Designing a minibinder against a TPM domain-containing protein

The target is a TPM domain-containing protein from Chitinophagaceae: MLNIFTRKPPQFFSVEQQNEIVAAIQQAEKTTSGEIRLYVESRCKYVDAIDRAKEIFEKLQMHQTAQRNGVLVYVAMKDRQTAIFADSGIYNHVEDSYWTNKVKRMIAHFNRNNYAEGIVQVILEIGDTLSHAFPYDAATDKNELPDDIAYGR

The starting binder is: MTVEIEREPDGEYVTLRDPERKRPGVFGLPREFTEEDIARAVETFLRYPGYPIASFRWNEEPFQ

This is the structural model for those sequences.
């Protein structure tokens, strides 16, 4: 949990871009019992972003979903690193080609400096993946994790 | 383990598959990647058994 009295997070996105990203998270989660979070910071303190993403995943308690179906999108803007960390419940429900194609599309957007657009696209595509594997059930589902952007320092 | 390198107009990628794992690892490569970049991707992939993995460092100068 981030302390609200710490210094304000870095400004990587305009207000419009932030709203688009939050809307993408909300839309992706409405069709699935899975949870999707975005964590953005300036620099990655690890050599590999996947190690940082795993640490953040645990700190945000994203393993708490009943079906182990949380996904963290991690971005370190100044170090130009990103990673996607997915929980163990997803492995048996996602085809290799589907997953690899989504990842490559995100990489392409980042390689063209389309960061906000790339983030929106990957969130929506992860949501589509999760909706097939873990459909939303209004009778039993509730939002188990916050659906806003998480910022580090 | 299989190592598949793809060079596309919008990026360069390595996909790593291990017959003992359910999911491949997909990593973005810098534009002028070296064997060391591949070795680093392999080391990372082996460290996270069983997870679908995507990690990359995008280029400072954009692809066209």
């Amino acid at each position: 949990m981030l302390n609200i009295f710490t210094r304000k997070p870095p400004q990587f996105f305009s207000v419009e871009q932030q709203n688009e990203i939050v809307a993408a998270i909300q839309q992706a989660e409405k069709t699935t019992s899975g949870e999707i979070r975005l964590y953005v910071e300036s620099r990655c303190k690890y050599v590999d972003a996947i190690d940082r993403a795993k640490e953040i995943f645990e700190k945000l308690q994203m393993h708490q979903t009943a079906q182990r179906n949380g996904v963290l999108v991690y971005v370190a803007m100044k170090d130009r690193q990103t990673a996607i960390f997915a929980d163990s419940g997803i492995y048996n429900h996602v085809e290799d080609s589907y997953w690899t194609n989504k990842v490559k599309r995100m990489i392409a957007h980042f390689n063209r400096n389309n960061y906000a657009e790339g983030i929106v696209q990957v969130i929506l595509e992860i949501g589509d993946t999760l909706s097939h594997a873990f459909p939303y059930d209004a009778a039993t589902d509730k939002n188990e994790l916050p659906d806003d952007i998480a910022y580090g320092r | 383990m299989t190592v598949e390198i793809e060079r596309e107009p919008d990026g360069e990628y390595v996909t790593l598959r291990d017959p003992e794992r359910k999911r491949p690892g997909v990593f973005g490569l810098p534009r002028e990647f070296t064997e060391e970049d591949i070795a680093r991707a392999v080391e990372t992939f082996l460290r996270y058994p069983g997870y679908p993995i995507a990690s990359f460092r995008w280029n400072e100068e954009p692809f066209q």

All structures and effects on binding here are computed, and none has been tested by experiment.

Trial 1. Lys22Pro/Pro52Ile — predicted call: far better. On the binder's fourth strand, Ile52 keeps proline's contacts with target Tyr91 and Trp99, adds Ala86 and Ile90, and makes a backbone hydrogen bond with Ala86. Proline has no amide hydrogen, so replacing it plausibly extends the strand pairing. Binder loop residue 22 also shifts from grazing target Asp96 to resting on Tyr91, so either change may contribute. Both carry forward as the current lead.

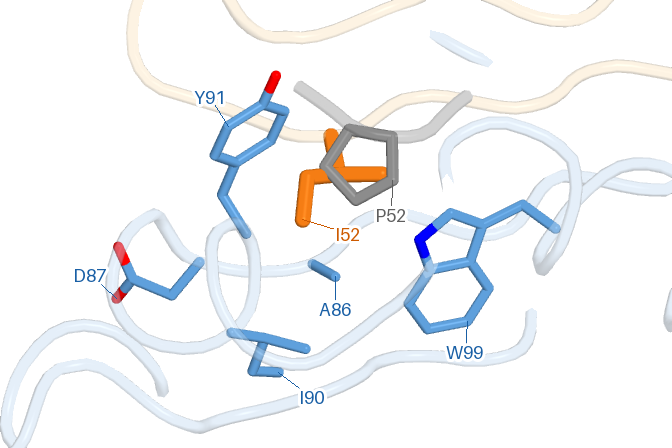
Pro52Ile, with the old side chain gray, the new one orange, and target Ala86, Ile90, Tyr91 and Trp99 blue. Throughout, dashed lines are the polar contacts of just the one model drawn; the text goes by what most predictions agree on, which may be fewer bonds.

Trial 2. The Glu8Asp/Tyr51Ile variant — drop; it is predicted to bind far worse. Binder Asp8 keeps the salt bridge to target Lys104. In the loop before the fourth strand, Ile51 retains target Phe85 and reaches Tyr91 but gives up Lys54 and Asp87. The neighboring backbone bond to target Ala86 also disappears, a possible cause of the loss.

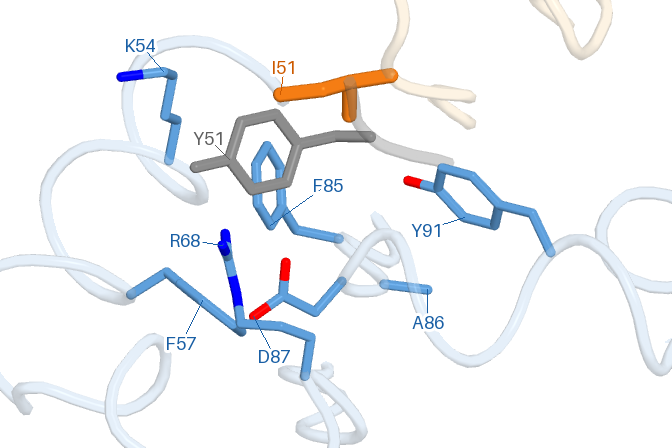
Tyr51Ile near target Lys54, Phe85, Asp87 and Tyr91.

Trial 3. Tyr51Arg/Phe56Arg within the binding region is predicted to strongly disfavor binding. Binder Tyr51 lies against target Phe85, and Phe56 against Val103 and Ile107. The variant cannot be placed reliably, so its contacts are unknown, but charged side chains probably suit these nonpolar surfaces poorly.

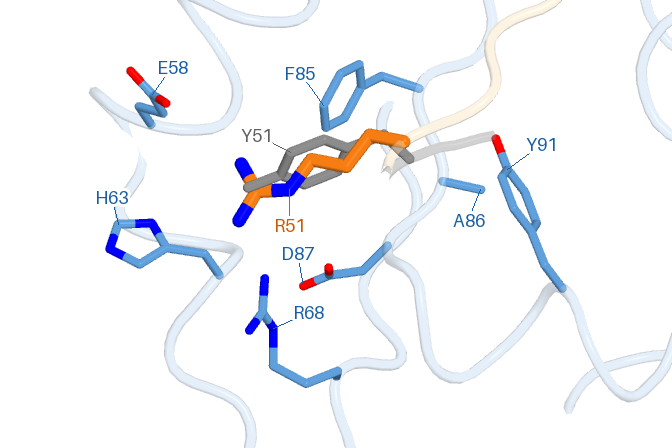
Tyr51Arg with target Arg68, Phe85 and Asp87.

Trial 4. Pro24Glu is assessed. Predicted verdict: gain. On the binder's third strand, proline only brushes target Asp96, whereas glutamate lies against Tyr91, a contact that binder Arg23 loses. The longer side chain or a freer backbone may help. This variant becomes the current lead.

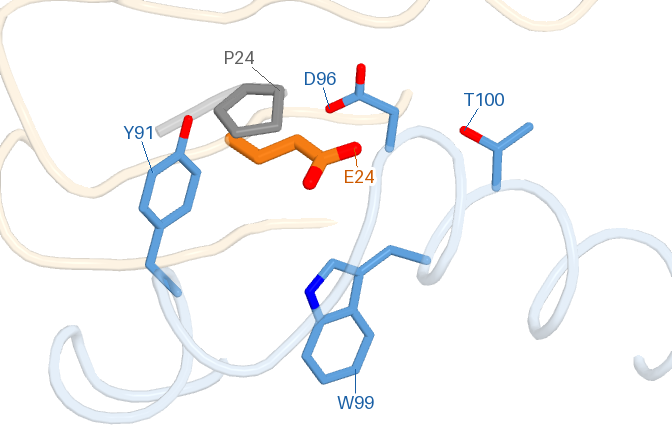
Pro24Glu beside target Tyr91 and Asp96.

Trial 5. Glu8Gln/Asp10Asn — predicted call: far worse. Both binder acids become neutral amides. Gln8, on the first strand, loses the salt bridge to target Lys104, while residue 10 makes only marginal contact in either form. Lost charge pairing is a likely cause, though binder Gly50 also loses a backbone bond with target Ser88.

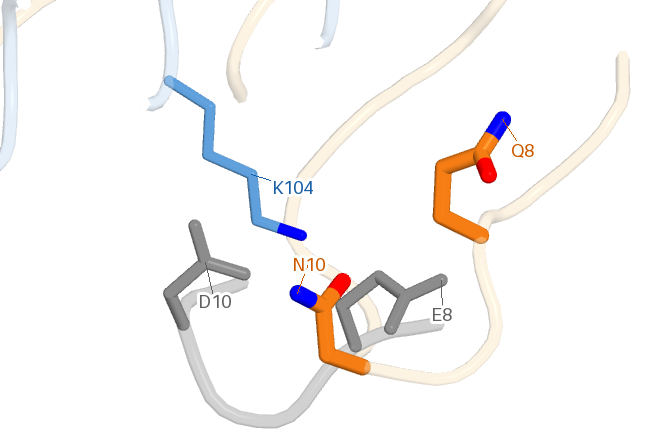
Glu8Gln/Asp10Asn near target Lys104, with the old binder laid onto the new pose.

Trial 6. The Arg21Thr/Ile53Leu variant — keeper; it is predicted to bind better. Binder Thr21 settles against target Tyr91, which arginine hardly reaches, and its loop neighbors Pro22 and Arg23 gain contacts with target Asn92 and Tyr91, respectively. Binder Leu53 covers target Ile50 and Phe85, as isoleucine does. A better-seated loop may explain the gain, but neither change is tested alone. Both join the current lead.

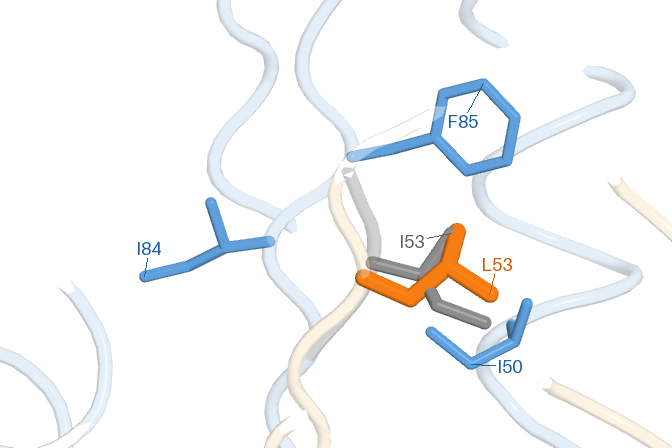
Ile53Leu with target Ile50, Ile84 and Phe85.

Trial 7. Pro22Asn in that binder loop is expected to disfavor binding. Asparagine makes a hydrogen bond to the backbone of target Tyr91 but gives up proline's packing against Tyr91 and Asn92. The ring's shape and rigidity seem to be worth more than the added polar bond.

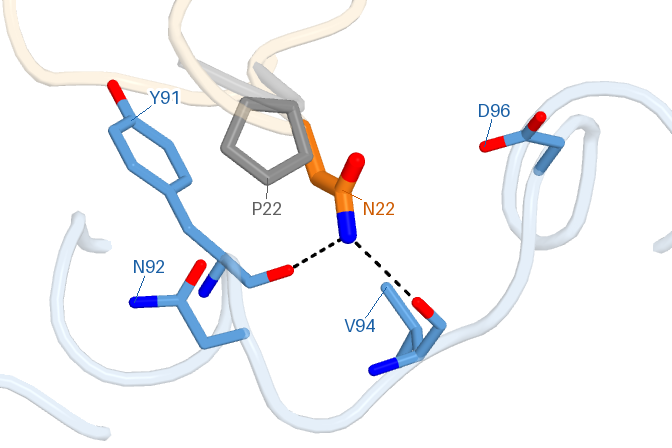
Pro22Asn beside target Tyr91 and Asn92.

Trial 8. Thr44Tyr/Tyr51Ile is assessed. Predicted verdict: loss. On the binder helix, Tyr44 keeps threonine's contacts with target Asp48 and Ile50 and adds a hydrogen bond to Asp51. Binder Ile51, however, loses target Phe57, Asp87 and a hydrogen bond to Arg68. Removing the ring and hydroxyl there may outweigh the helix's new contacts.

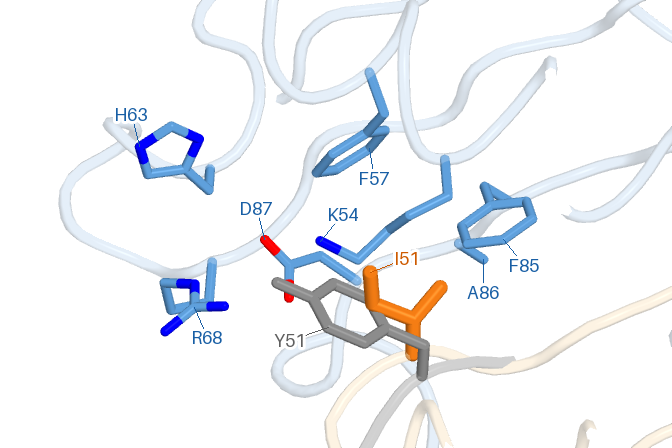
Tyr51Ile among target Phe57, Arg68, Phe85 and Asp87.

Trial 9. Arg17Val/Ile52Gln — predicted call: no real difference. Val17, on the binder's second strand, loses a hydrogen bond to target Ser97. Binder Gln52 leaves target Ile90 but keeps the backbone pairing with Ala86, still meets Tyr91 and Trp99, and adds hydrogen bonds to the nearby backbone. These effects may cancel, and the current lead stays.

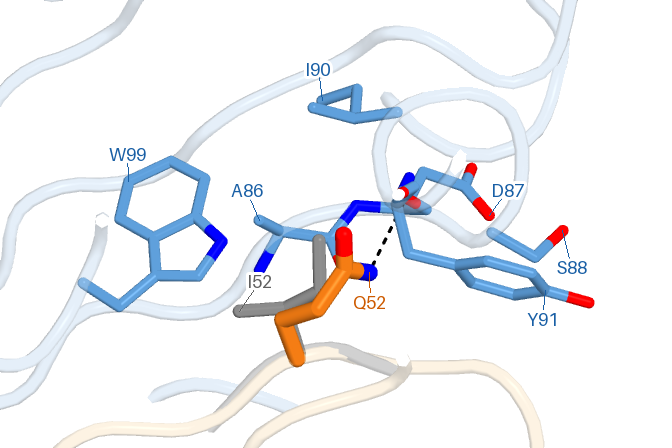
Ile52Gln with target Ala86, Asp87, Tyr91 and Trp99.

Trial 10. The Tyr51Val/Leu53Arg variant — drop; its predicted binding is far worse. Both original binder residues cover target Phe85, and Leu53 also meets target Ile50. No dependable bound structure emerges, so we can only infer that shrinking one side chain and charging the other spoils a hydrophobic patch.

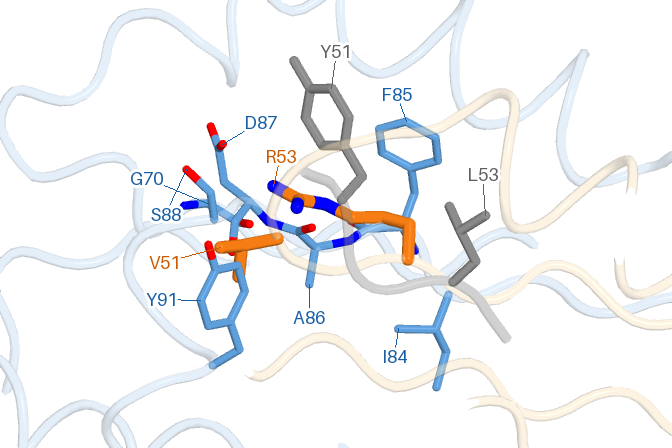
Tyr51Val/Leu53Arg laid onto the earlier design's pose, near target Ile84, Phe85 and Asp87.

Trial 11. Tyr13Val/Ile52Phe within the binding region has a roughly neutral influence on predicted binding. Binder Tyr13 rests on target Val103, Lys104 and Ile107, whereas valine only skims that helix. Binder Phe52 keeps target Ala86, including the backbone bond, and Trp99, trading Ile90 and Tyr91 for Ile84. New contacts from binder Asp10, including a salt bridge to target Arg112, may compensate. Neither change is kept.

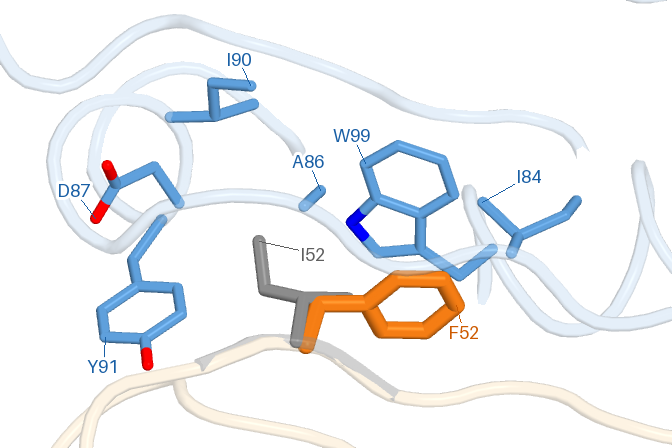
Ile52Phe near target Ile84, Ala86 and Trp99.

Trial 12. Phe63Asn is assessed. Predicted verdict: about neutral. Neither side chain holds a lasting contact with the target, which probably explains the tolerance near the binder's C-terminus. The current lead retains phenylalanine.

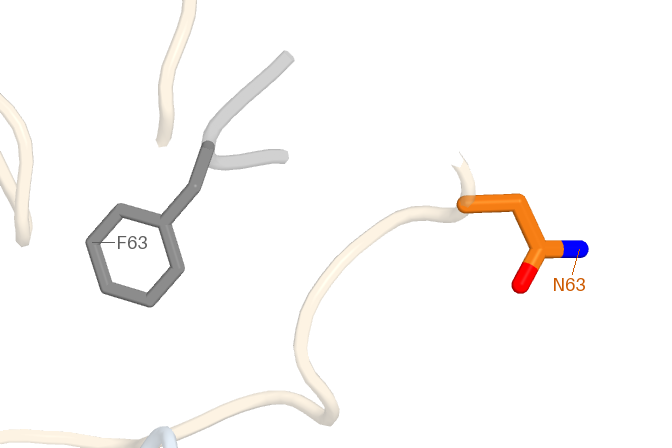
Phe63Asn, with the old binder laid onto the new pose and no target residue close enough to draw.

Trial 13. Ala54Leu — predicted call: about the same. Leucine preserves the backbone bond with target Ile84 and reaches Trp99 and Val103. Meanwhile, binder Val26, Phe56 and Trp58 lose target Trp99, Met106 and Val75, respectively. The extra bulk appears merely to redistribute packing, and alanine stays.

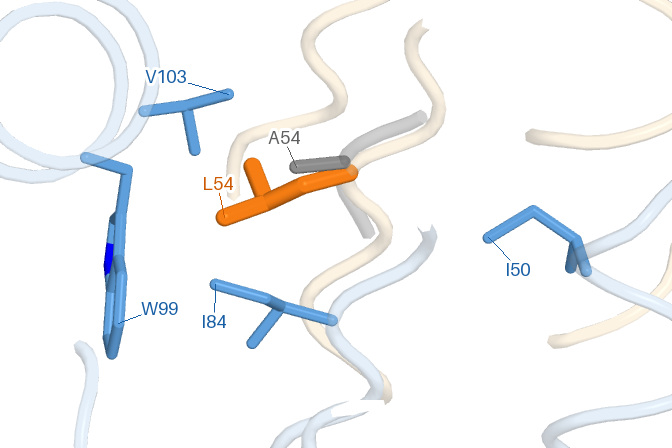
Ala54Leu with target Ile84, Trp99 and Val103.

Trial 14. The Asp10Leu/Glu24Arg variant — drop; it is expected to bind worse. Binder Glu24 bonds to the backbone of target Ser97 but sits near the like-charged Asp96, with which arginine instead forms a salt bridge. Binder Leu10 remains peripheral, and binder Thr15 loses its hydrogen bond to target Thr100. The lost bonds may matter more than the new charge pair.

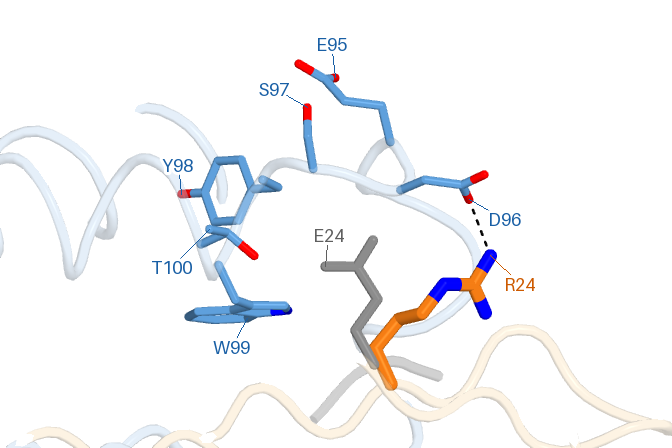
Glu24Arg beside target Asp96, Ser97 and Thr100.

Trial 15. Leu53Ile/Trp58Tyr within the binding region is predicted to disfavor binding. Binder residue 53 reverts with the same partners. Just past the fourth strand, Tyr58 keeps the backbone bond with target Arg80 but loses Val75, Met77 and the hydrogen bond to Tyr115. The larger indole probably fills this site better, though the reversion may also cost something.

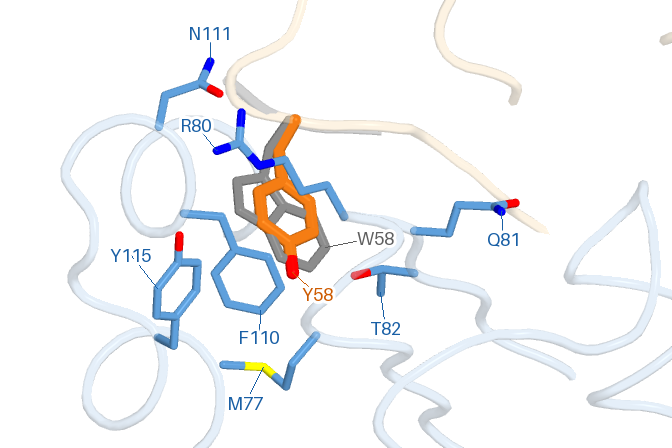
Trp58Tyr among target Met77, Arg80, Phe110 and Tyr115.

Trial 16. Arg23Leu is assessed. Predicted verdict: loss. Arginine lies against target Tyr91, while leucine scarcely reaches it, and binder Thr21 and Pro22 lose target Tyr91 and Asn92, respectively. Arginine's long chain and flat charged end suit aromatic rings and may help seat the whole loop.

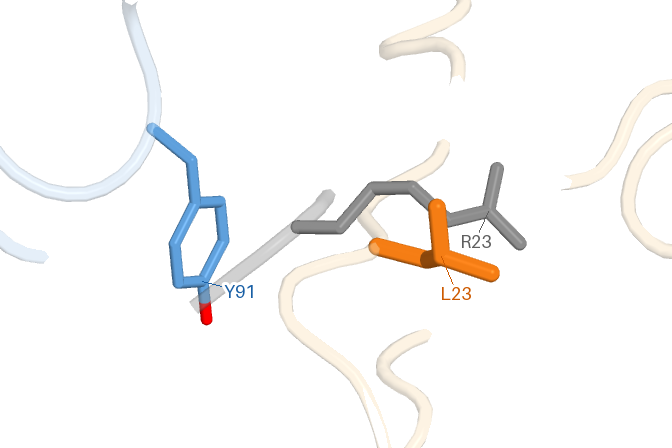
Arg23Leu beside target Tyr91.

Trial 17. Pro22Ala/Thr44Asn — predicted call: far worse. Binder Ala22 keeps target Tyr91 but loses Asn92. Binder Asn44 gives up both the hydrogen bond to target Asp48 and the contact with Ile50. Loosening two separate parts of the interface may account for the size of the loss.

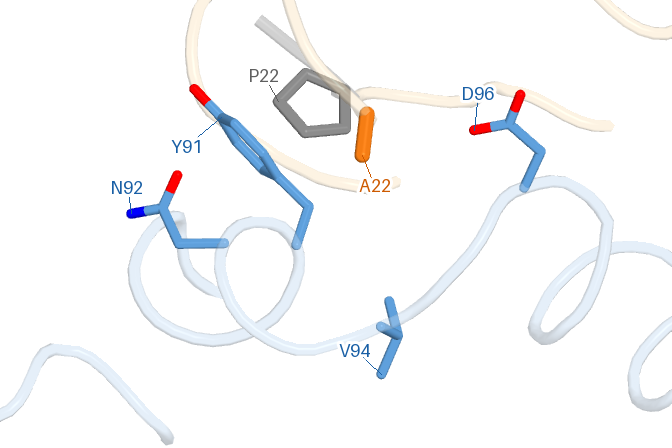
Pro22Ala near target Tyr91 and Asn92.

Trial 18. The Glu6Tyr/Tyr48Lys variant — drop; it is predicted to bind far worse. Binder Glu6 pairs with target Lys104, while binder Tyr48 spans target Ile50, Lys54 and Phe85 and bonds to Asp51. The variant's placement is too uncertain to read, but losing both the acid and the ring is a plausible cause.

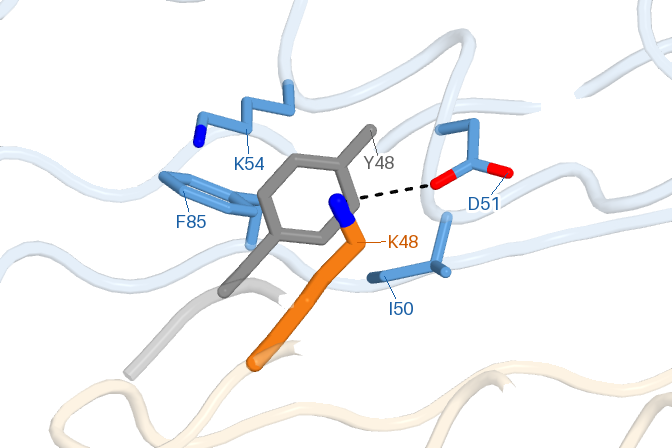
Tyr48Lys with target Ile50, Asp51, Lys54 and Phe85.

Trial 19. Glu6Gln/Arg47Glu within the binding region is expected to disfavor binding. Binder Gln6 loses the salt bridge to target Lys104. On the binder helix, Glu47 replaces salt bridges to target Asp48 and Asp51 with a negative charge beside Asp51. Both changes probably worsen the charge match.

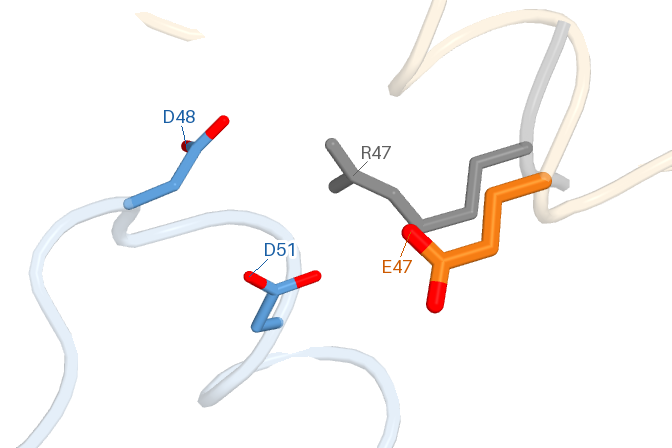
Arg47Glu near target Asp48 and Asp51.

The best design overall comes from trial 6. It carries Arg21Thr/Lys22Pro/Pro24Glu/Pro52Ile/Ile53Leu, has a confidently modeled interface, and is predicted to bind far better than the start.

Its sequence is: MTVEIEREPDGEYVTLRDPETPREGVFGLPREFTEEDIARAVETFLRYPGYILASFRWNEEPFQ

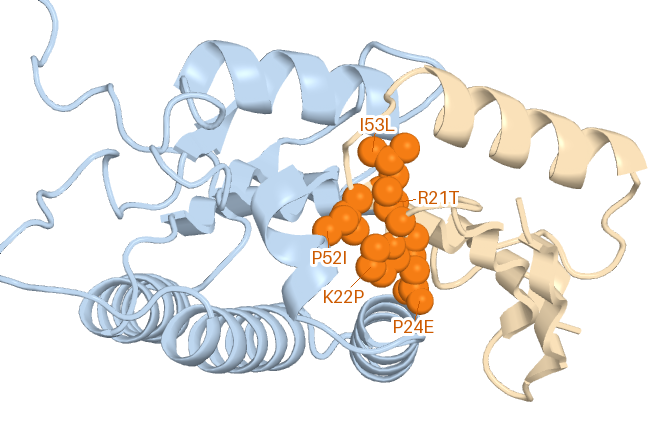
The final complex, with the target pale blue, the binder pale orange and the side chains that differ from the start as orange spheres.

The predictions favor a binder whose residues 52, 54, 56 and 58 pair backbone to backbone with target Ala86, Ile84, Thr82 and Arg80. Binder position 52 seems to need a free backbone amide more than a particular side chain. Around this strand, the favored binder has aromatics at 48, 51 and 56, leucine at 53 and tryptophan at 58, although these preferences are inferred from paired changes.

At the edges, the predictions favor binder acids at 6 and 8 facing target Lys104, and binder Thr44 and Arg47 facing the acidic patch of target Asp48 and Asp51. Near target Tyr91, single changes support binder Pro22, Arg23 and Glu24. Extra bulk at binder position 54 brings no predicted gain. The models argue against proline within the paired strand, charges on the hydrophobic patches, smaller replacements for binder Tyr51 or Trp58, and neutralizing or reversing the flanking salt bridges.